# Mutations in a minibinder against a WYL domain-containing protein

The target was a WYL domain-containing protein from Bacillaceae.

Target sequence: MKGLLKRALESGEIFEMIYLSNKNEISQRKIKVVDISSNTFRAYCFTRRQPRIFKISNVLSIGLVRRRKMNQGA

Starting binder sequence: SPNRDYKAIFKAAEAAGKLKAEEDEPEEELSEAQLRRRYRRVVRRLRRIARRRGRSPRETRRALRKVYRRFMRRIRAARAAAQQ

The predicted pose of the binder on its target:
């Protein structure tokens, strides 16, 4: 997980994260990672338009914002 | 540039006392039944998201295992608390 977060930080790109909160709620969030600590990371959440601190252990999945290839004529 | 603005946004939010951490939010105390319902909802949504995003079966299984472990731990804690 930290390896993917490190790539997100270094690239400066917007990533999409699936997050399981301490309240046991799943959410999908668009984020920009700003800083990474041992157990947490700081990211701006575009979904909430807020800066947030997230727990690394609560991240279920993270990757680049997916873009479908719509120019394939389908 | 998105990078430079976001560090300043964090500094301002921290100075204003508006920087939220997930661990600073109150934990919701849920019964075993509520946790099992929430677990089913989370699994259903996770599978839908993984399918739409083309996540590999291995990545999806890993995420589902994390969810299962987390919910089972909380269900056991809720069950133990209810027995007091």
């Amino acid at each position: 997980m930290k390896g993917l977060l490190k790539r997100a930080l270094e690239s400066g790109e917007i990533f999409e994260m699936i997050y399981l909160s301490n309240k046991n709620e799943i959410s999908q969030r668009k984020i920009k990672v700003v800083d990474i600590s041992s157990n947490t990371f700081r990211a701006y959440c575009f979904t909430r338009r807020q800066p947030r601190i997230f727990k690394i252990s609560n991240v279920l999945s993270i990757g680049l914002v997916r873009r479908r290839k719509m120019n394939q004529g389908a | 540039s998105p990078n430079r603005d976001y560090k300043a946004i964090f500094k301002a939010a921290e100075a204003a006392g508006k920087l939220k951490a997930e661990e600073d939010e109150p934990e919701e105390e849920l019964s075993e039944a509520q946790l099992r319902r929430r677990y089913r909802r989370v699994v259903r949504r996770l599978r839908r998201i993984a399918r739409r995003r083309g996540r590999s079966p291995r990545e999806t299984r890993r995420a589902l295992r994390k969810v299962y472990r987390r919910f089972m731990r909380r269900i056991r804690a809720a069950r133990a608390a209810a027995q007091q």

Nothing was measured at the bench, and every structure and outcome described here is a computational prediction.

## 1. p.Glu14Arg

With p.Glu14Arg, the predicted interaction was essentially undisturbed, and the starting design remained the running best. Glu14, in the binder's first helix, had formed a salt bridge with target Arg42. Arginine instead placed two positive charges side by side. That this was tolerated suggested that the bridge contributed little, as is common for ion pairs exposed to water.

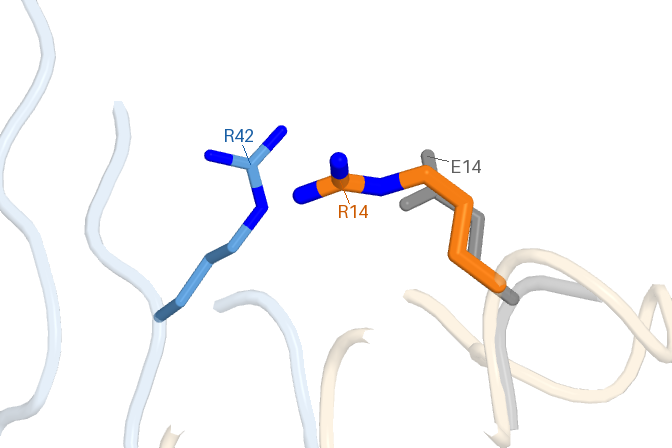
The p.Glu14Arg site, with the old side chain in gray, the new one in orange and target Arg42 in blue. Throughout, dashed lines are the polar contacts of just the one model drawn; the text goes by what most predictions agree on, which may be fewer bonds.

## 2. p.Glu23Asp

Against the running best, p.Glu23Asp was predicted to give a better binder, and it was carried forward. Glu23, in the long loop after the binder's first helix, had only grazed target Asn22, Thr40 and Lys55. Aspartate hydrogen-bonded to target Tyr19, Asn58 and the backbone of Asn22, and nestled against Tyr19, Ser21, Asn22 and Lys55. Nearby, binder Glu25 gained a salt bridge with target Lys23, and binder Glu27 met target Asn22. Being one methylene shorter probably let the side chain fit its carboxylate among these hydrogen-bond donors.

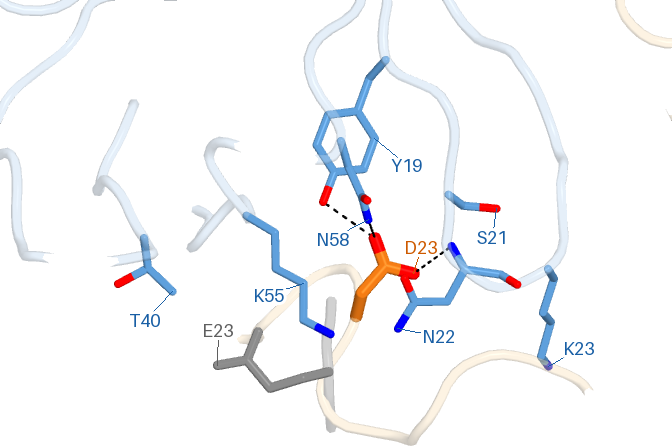
The p.Glu23Asp site with target Tyr19, Ser21, Asn22, Lys55 and Asn58.

## 3. p.Ala13Met

For p.Ala13Met, the computed verdict was an equivalent binder, and alanine was retained. Methionine turned a glancing contact between the first helix and target Pro51 into proper packing. Binder Lys7 also reached target Val34, but binder Ile9 lost touch with target Tyr44, so gains and losses may have cancelled.

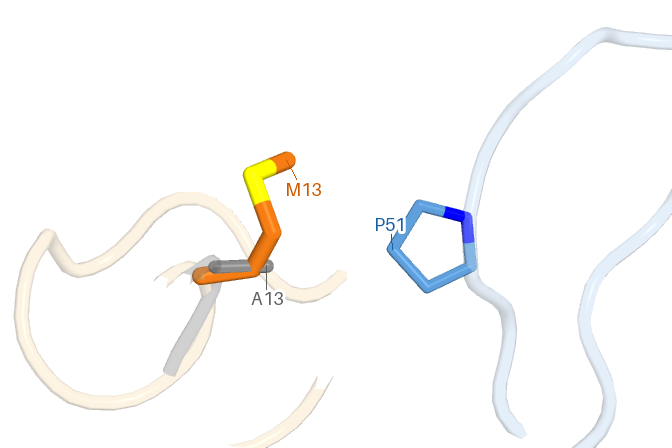
The p.Ala13Met site with target Pro51.

## 4. p.Ala21Ser + p.Ile49Leu

Under p.Ala21Ser + p.Ile49Leu, the modelled interaction was about as strong as before, and neither mutation was kept. In the binder's loop, serine skimmed target Ile53 just as alanine had. In the second helix, Ile49 had lain at the edge of contact with target Ile26 and Gln28, whereas leucine rested against target Ile18 and Gln28. The closer packing brought the pair no evident advantage.

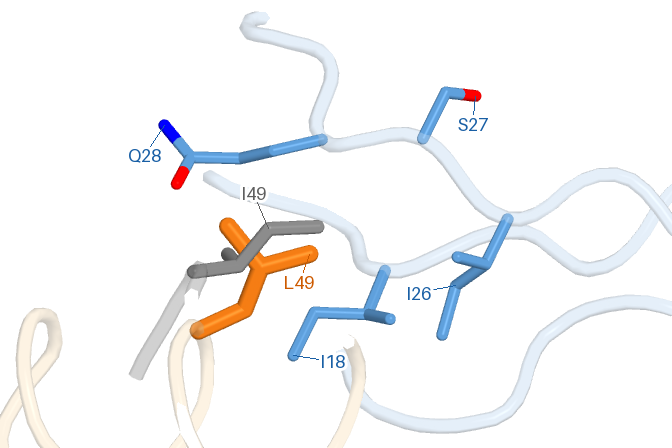
The p.Ile49Leu site with target Ile18, Ile26, Ser27 and Gln28.

## 5. p.Arg55Leu

Compared with the running best, the p.Arg55Leu mutant was predicted to bind better, and it took over that role. Arg55, in the loop joining the binder's second and third helices, had leaned on target Ile18. Leucine made only marginal contact with target Ile18, Ser61 and Arg66, so the contacts did not explain the gain. Removing a positive charge near target Arg66 may have helped.

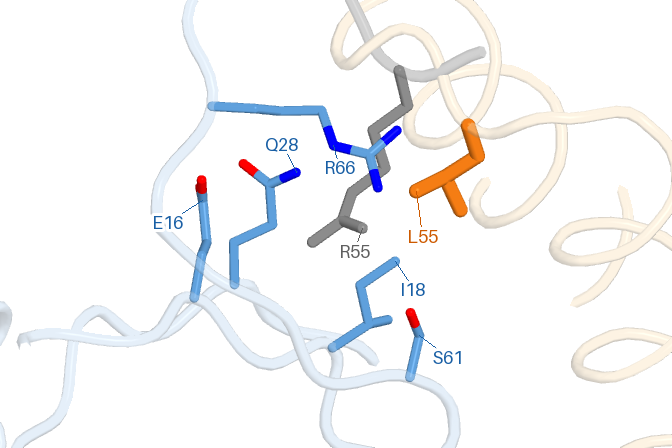
The p.Arg55Leu site with target Glu16, Ile18, Gln28, Ser61 and Arg66.

## 6. p.Lys20Arg

The p.Lys20Arg mutant was predicted to be an equivalent binder and was set aside. Lys20, in the long loop, had lain against the like-charged target Arg52 while its backbone hydrogen-bonded to that of target Ile53. Arginine preserved the charge, the packing and the backbone bond.

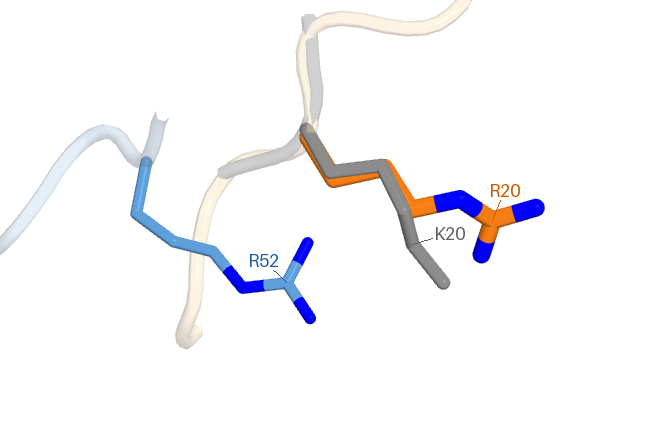
The p.Lys20Arg site with target Arg52.

## 7. p.Lys20Glu

With p.Lys20Glu, the computed interaction held steady, and lysine stayed. Glutamate replaced the like-charge pairing with a salt bridge to target Arg52 and kept the backbone bond to target Ile53. Since either charge served equally, this position probably contributed mainly through its backbone.

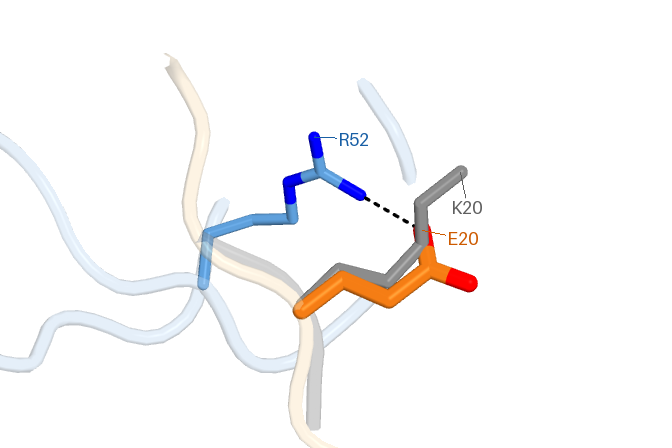
The p.Lys20Glu site with target Arg52.

## 8. p.Glu22Gln

Against the running best, p.Glu22Gln was predicted to leave binding about unchanged, and it was not adopted. Glu22, in the binder's long loop, had formed salt bridges with target Arg29 and Arg52. Glutamine traded them for a hydrogen bond to Arg29, while retaining the packing against target Tyr19 and Phe54 and the backbone bond to Ile53. A neutral side chain of the same length apparently sufficed here.

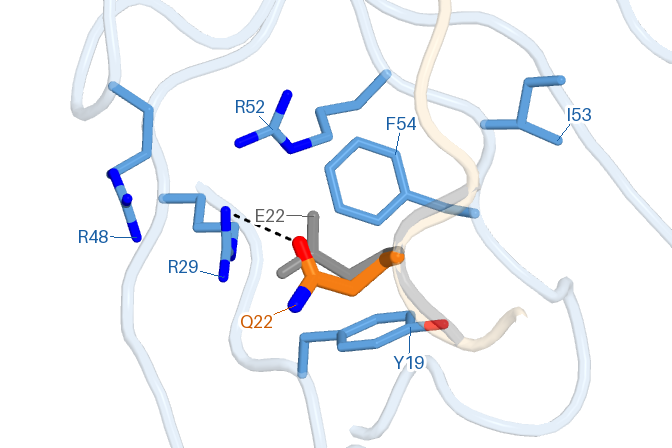
The p.Glu22Gln site with target Tyr19, Arg29, Arg52, Ile53 and Phe54.

## 9. p.Arg53Met + p.Arg74Gln

For p.Arg53Met + p.Arg74Gln, the computed verdict was an improved binder, and both mutations joined Asp23 and Leu55 in the running best. In the second helix, Met53 gave up arginine's salt bridge with target Glu16, stayed against Glu16 and Gln28, and added contact with target Ile18. In the third helix, Gln74 kept a hydrogen bond to target Asn24 but lost one to the backbone of Asn22.

Elsewhere, binder Glu25 gained a backbone hydrogen bond to target Asn22, binder Val42 met target Ile26, and binder Arg52 hydrogen-bonded to target Gln28. Methionine plausibly suited the nonpolar surface of Ile18, but neither mutation was tried alone, so the credit belonged to the pair.

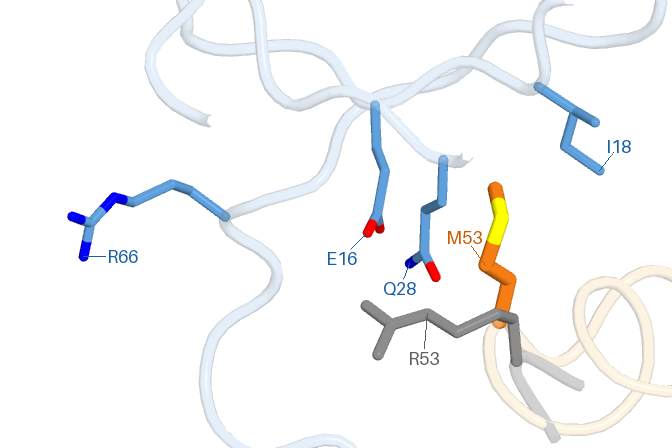
The p.Arg53Met site with target Glu16, Ile18, Gln28 and Arg66.

## 10. p.Glu27Leu

After p.Glu27Leu, the predicted interaction was much the same, and glutamate was retained. Both side chains at this loop position lay against target Asn22, a contact that seemed indifferent to charge. The mutant also lost hydrogen bonds from binder Glu25 to target Asn22 and from binder Arg70 to target Asn24, without apparent cost.

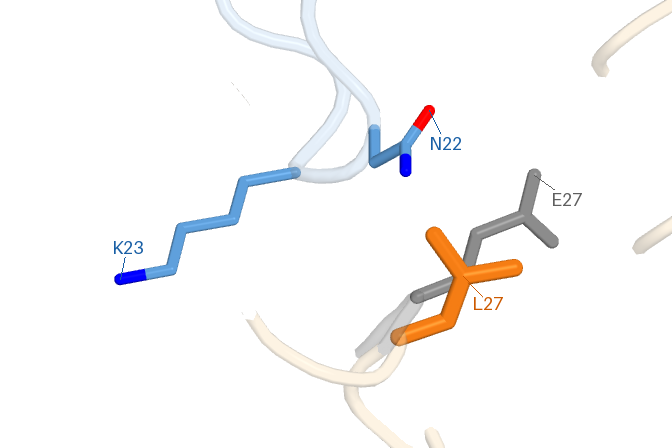
The p.Glu27Leu site with target Asn22 and Lys23.

## 11. p.Met53Ile

Relative to the running best, p.Met53Ile was expected to give a comparable binder, so methionine stayed. Isoleucine still covered target Glu16 and Ile18 but no longer reached Gln28. Binder Leu55 settled onto target Ile18, while binder Glu25 lost its backbone bond to target Asn22. Either nonpolar side chain appeared adequate for this patch of target strand.

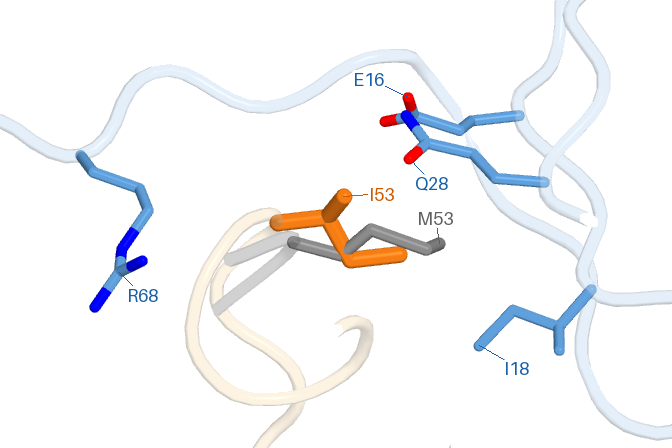
The p.Met53Ile site with target Glu16, Ile18, Gln28 and Arg68.

## 12. p.Phe10Asp + p.Lys20Phe

The prediction for p.Phe10Asp + p.Lys20Phe was an equivalent binder, and the pair was not kept. Phe10, in the first helix, had spread across target Val34, Arg42, Ala43, Tyr44 and Pro51. Aspartate retained packing only with Val34 but formed a salt bridge with Arg42. In the loop, Phe20 preserved the backbone bond to target Ile53.

Binder Ala13, Leu19 and Glu22 gained contacts with target Pro51, Arg42 and Arg48, respectively. These and the new bridge may have compensated for the missing ring.

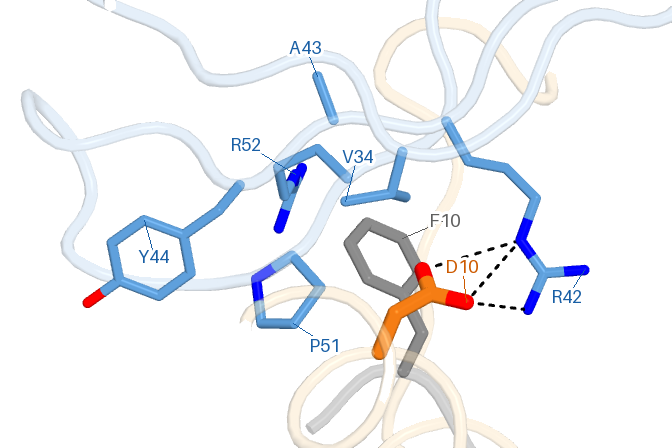
The p.Phe10Asp site with target Val34, Arg42, Ala43, Tyr44 and Pro51.

## 13. p.Phe10Tyr + p.Glu22Gln

Due to p.Phe10Tyr + p.Glu22Gln, the modelled interaction was undermined, and the running best stood. Tyrosine hydrogen-bonded to target Arg42 and kept most of the ring's contacts, but not that with Tyr44. Binder Glu14 lost its bridge to target Arg42, and binder Ile9 parted from target Pro51. Gln22 again exchanged its salt bridges for a hydrogen bond to target Arg29.

Because p.Glu22Gln alone had been tolerated in an earlier background, the likelier cause was the tyrosine or the combined disturbance of both sites.

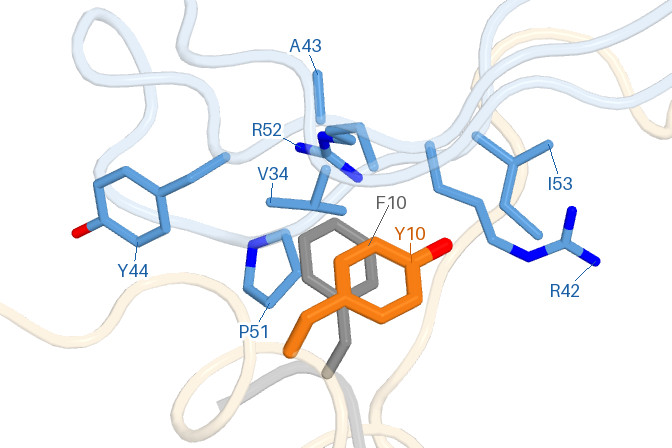
The p.Phe10Tyr site with target Val34, Arg42, Ala43, Tyr44 and Pro51.

## 14. p.Arg38Thr

Against the running best, p.Arg38Thr was predicted to leave binding little changed, and it was dropped. Arg38, in the second helix, had hydrogen-bonded to the backbone of target Lys23, whereas threonine sat against target Asn24. Binder Glu28 gained a bond between its backbone and that of target Asn22, and binder Ile49 met target Ser27. Perhaps offsetting this, binder Val42 left target Ile26 and binder Gln74 lost its bond to target Asn24.

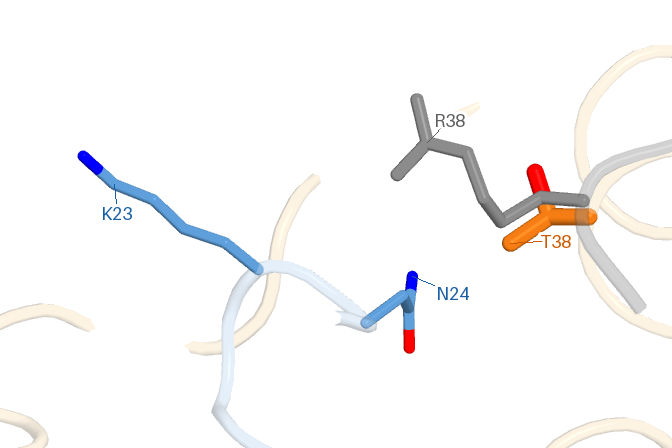
The p.Arg38Thr site with target Lys23 and Asn24.

## 15. p.Ile9Phe + p.Asp23Trp

For p.Ile9Phe + p.Asp23Trp, the computed verdict was an impaired binder, and both mutations were discarded. In the first helix, Phe9 touched target Tyr44 and Pro51 as isoleucine had, although binder Tyr6 and Phe10 lost contact with target Phe46 and Tyr44, respectively.

In the loop, Trp23 had a backbone bond to target Asn22 but lacked aspartate's bonds to Tyr19 and Asn58, lying instead across target Thr40, Ile53, Phe54 and Lys55. Binder Glu22 gained a backbone bond to target Tyr19, and binder Glu25 lost its own to target Asn22. The indole was probably too bulky for aspartate's polar niche, though Phe9 may have shared the blame.

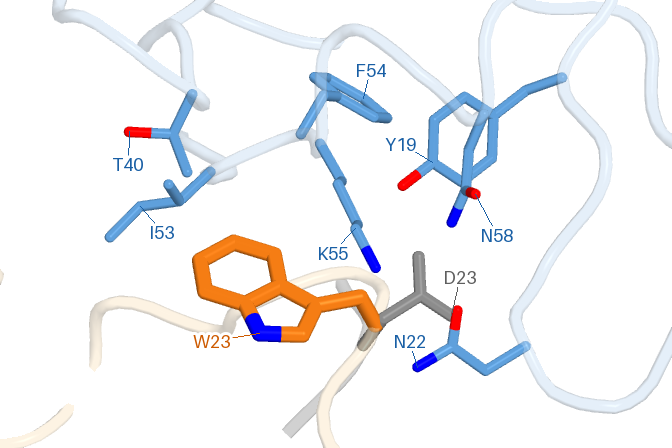
The p.Asp23Trp site with target Tyr19, Asn22, Thr40, Ile53, Phe54, Lys55 and Asn58.

## 16. p.Arg38Asp

With p.Arg38Asp, the predicted interaction was largely undisturbed, and arginine remained. Aspartate lost the bond to the backbone of target Lys23 and scarcely reached Asn24. Binder Arg41 bonded to the backbone of target Asn24, while binder Arg52 released target Gln28. Together with the threonine mutant, this suggested that position 38 was permissive.

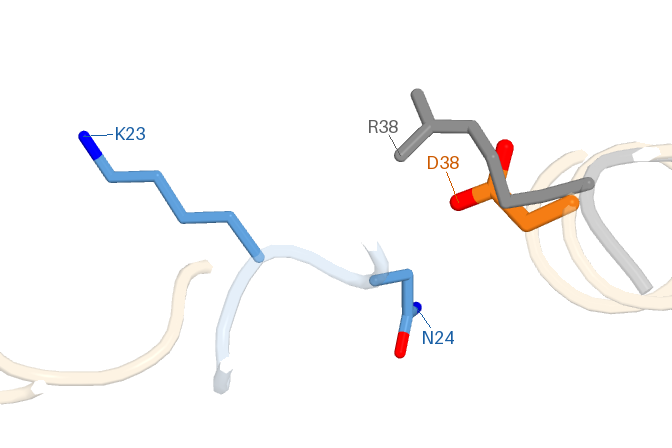
The p.Arg38Asp site with target Lys23 and Asn24.

## 17. p.Glu28Gln

Beside the running best, the p.Glu28Gln mutant was expected to bind about equally well, and it was not carried forward. Glu28, in the long loop, had only brushed target Asn22 and Lys23. Glutamine came to rest against Lys23, a contact seemingly too peripheral to matter.

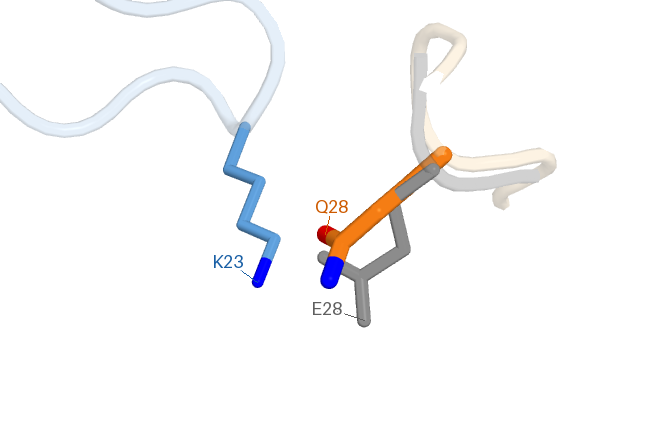
The p.Glu28Gln site with target Lys23.

## 18. p.Arg4Glu + p.Glu22Asp

The p.Arg4Glu + p.Glu22Asp mutant was predicted to be an impaired binder and was rejected. Arg4, near the binder's amino terminus, had hydrogen-bonded to target Tyr44, whereas glutamate found no lasting partner. Asp22 kept the bridges to target Arg29 and Arg52, the backbone bond to Ile53 and the contact with Phe54, but no longer reached Tyr19. Binder Glu25 also lost its backbone bond to target Asn22, a loss tolerated in other mutants. Either mutation, or both, could have caused the decline.

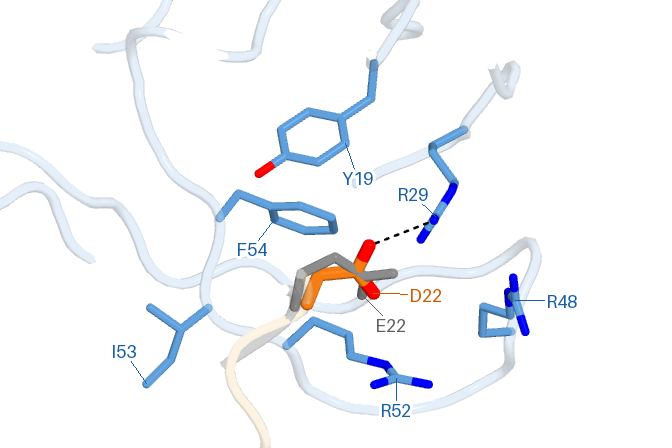
The p.Glu22Asp site with target Tyr19, Arg29, Arg52, Ile53 and Phe54.

## The final design and the target's preferences

The best design overall was mutant 9, which carried p.Glu23Asp + p.Arg53Met + p.Arg55Leu + p.Arg74Gln. It was predicted to be a far better binder than the start, and its interface was modelled with confidence.

Final binder sequence: SPNRDYKAIFKAAEAAGKLKAEDDEPEEELSEAQLRRRYRRVVRRLRRIARRMGLSPRETRRALRKVYRRFMRQIRAARAAAQQ

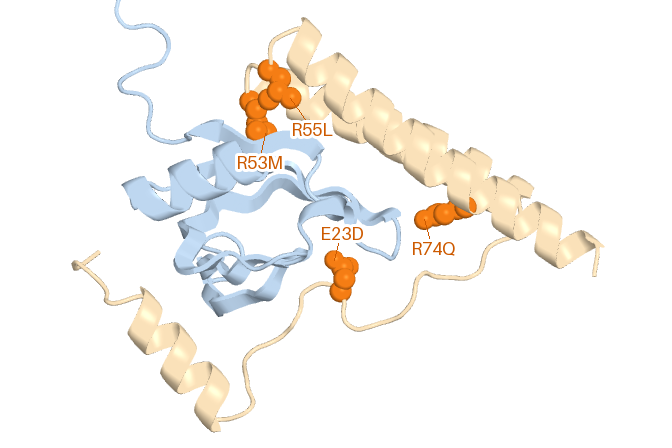
The whole final complex, with the target in pale blue, the binder in pale orange and the side chains that differ from the start as orange spheres.

The predictions favored a long loop fitted closely to the target, with a short carboxylate at binder position 23 to bond with target Tyr19, Asn22 and Asn58. Glutamate at position 22 reached both the target's Arg29 and Arg52 and its Tyr19 and Phe54, although glutamine served as a lone substitution. The backbones of binder residues 20 and 22 paired with target Ile53.

Along the helices, the favored design relied largely on nonpolar packing, not all of it probed by mutation. Binder Tyr6, Ile9 and Phe10 covered the surface around target Tyr44 and Pro51. Binder Val42, Leu46, Ile49 and Val67 covered target Ile18, Leu20, Ile26 and Leu60, with binder Arg70 adding hydrogen bonds alongside. Near target Ile18, the predictions preferred leucine to arginine at position 55. They also favored methionine or isoleucine at 53, in company with glutamine at 74.

Changing the charge at binder position 14, 20, 27, 28 or 38 offered no predicted gain. The changes to avoid were seen only in pairs: tyrosine at 10 with glutamine at 22, phenylalanine at 9 with tryptophan at 23, and glutamate at 4 with aspartate at 22. Each disturbed the contacts around target Tyr44 together with those of binder position 22 or 23, and the predictions favored keeping both regions intact.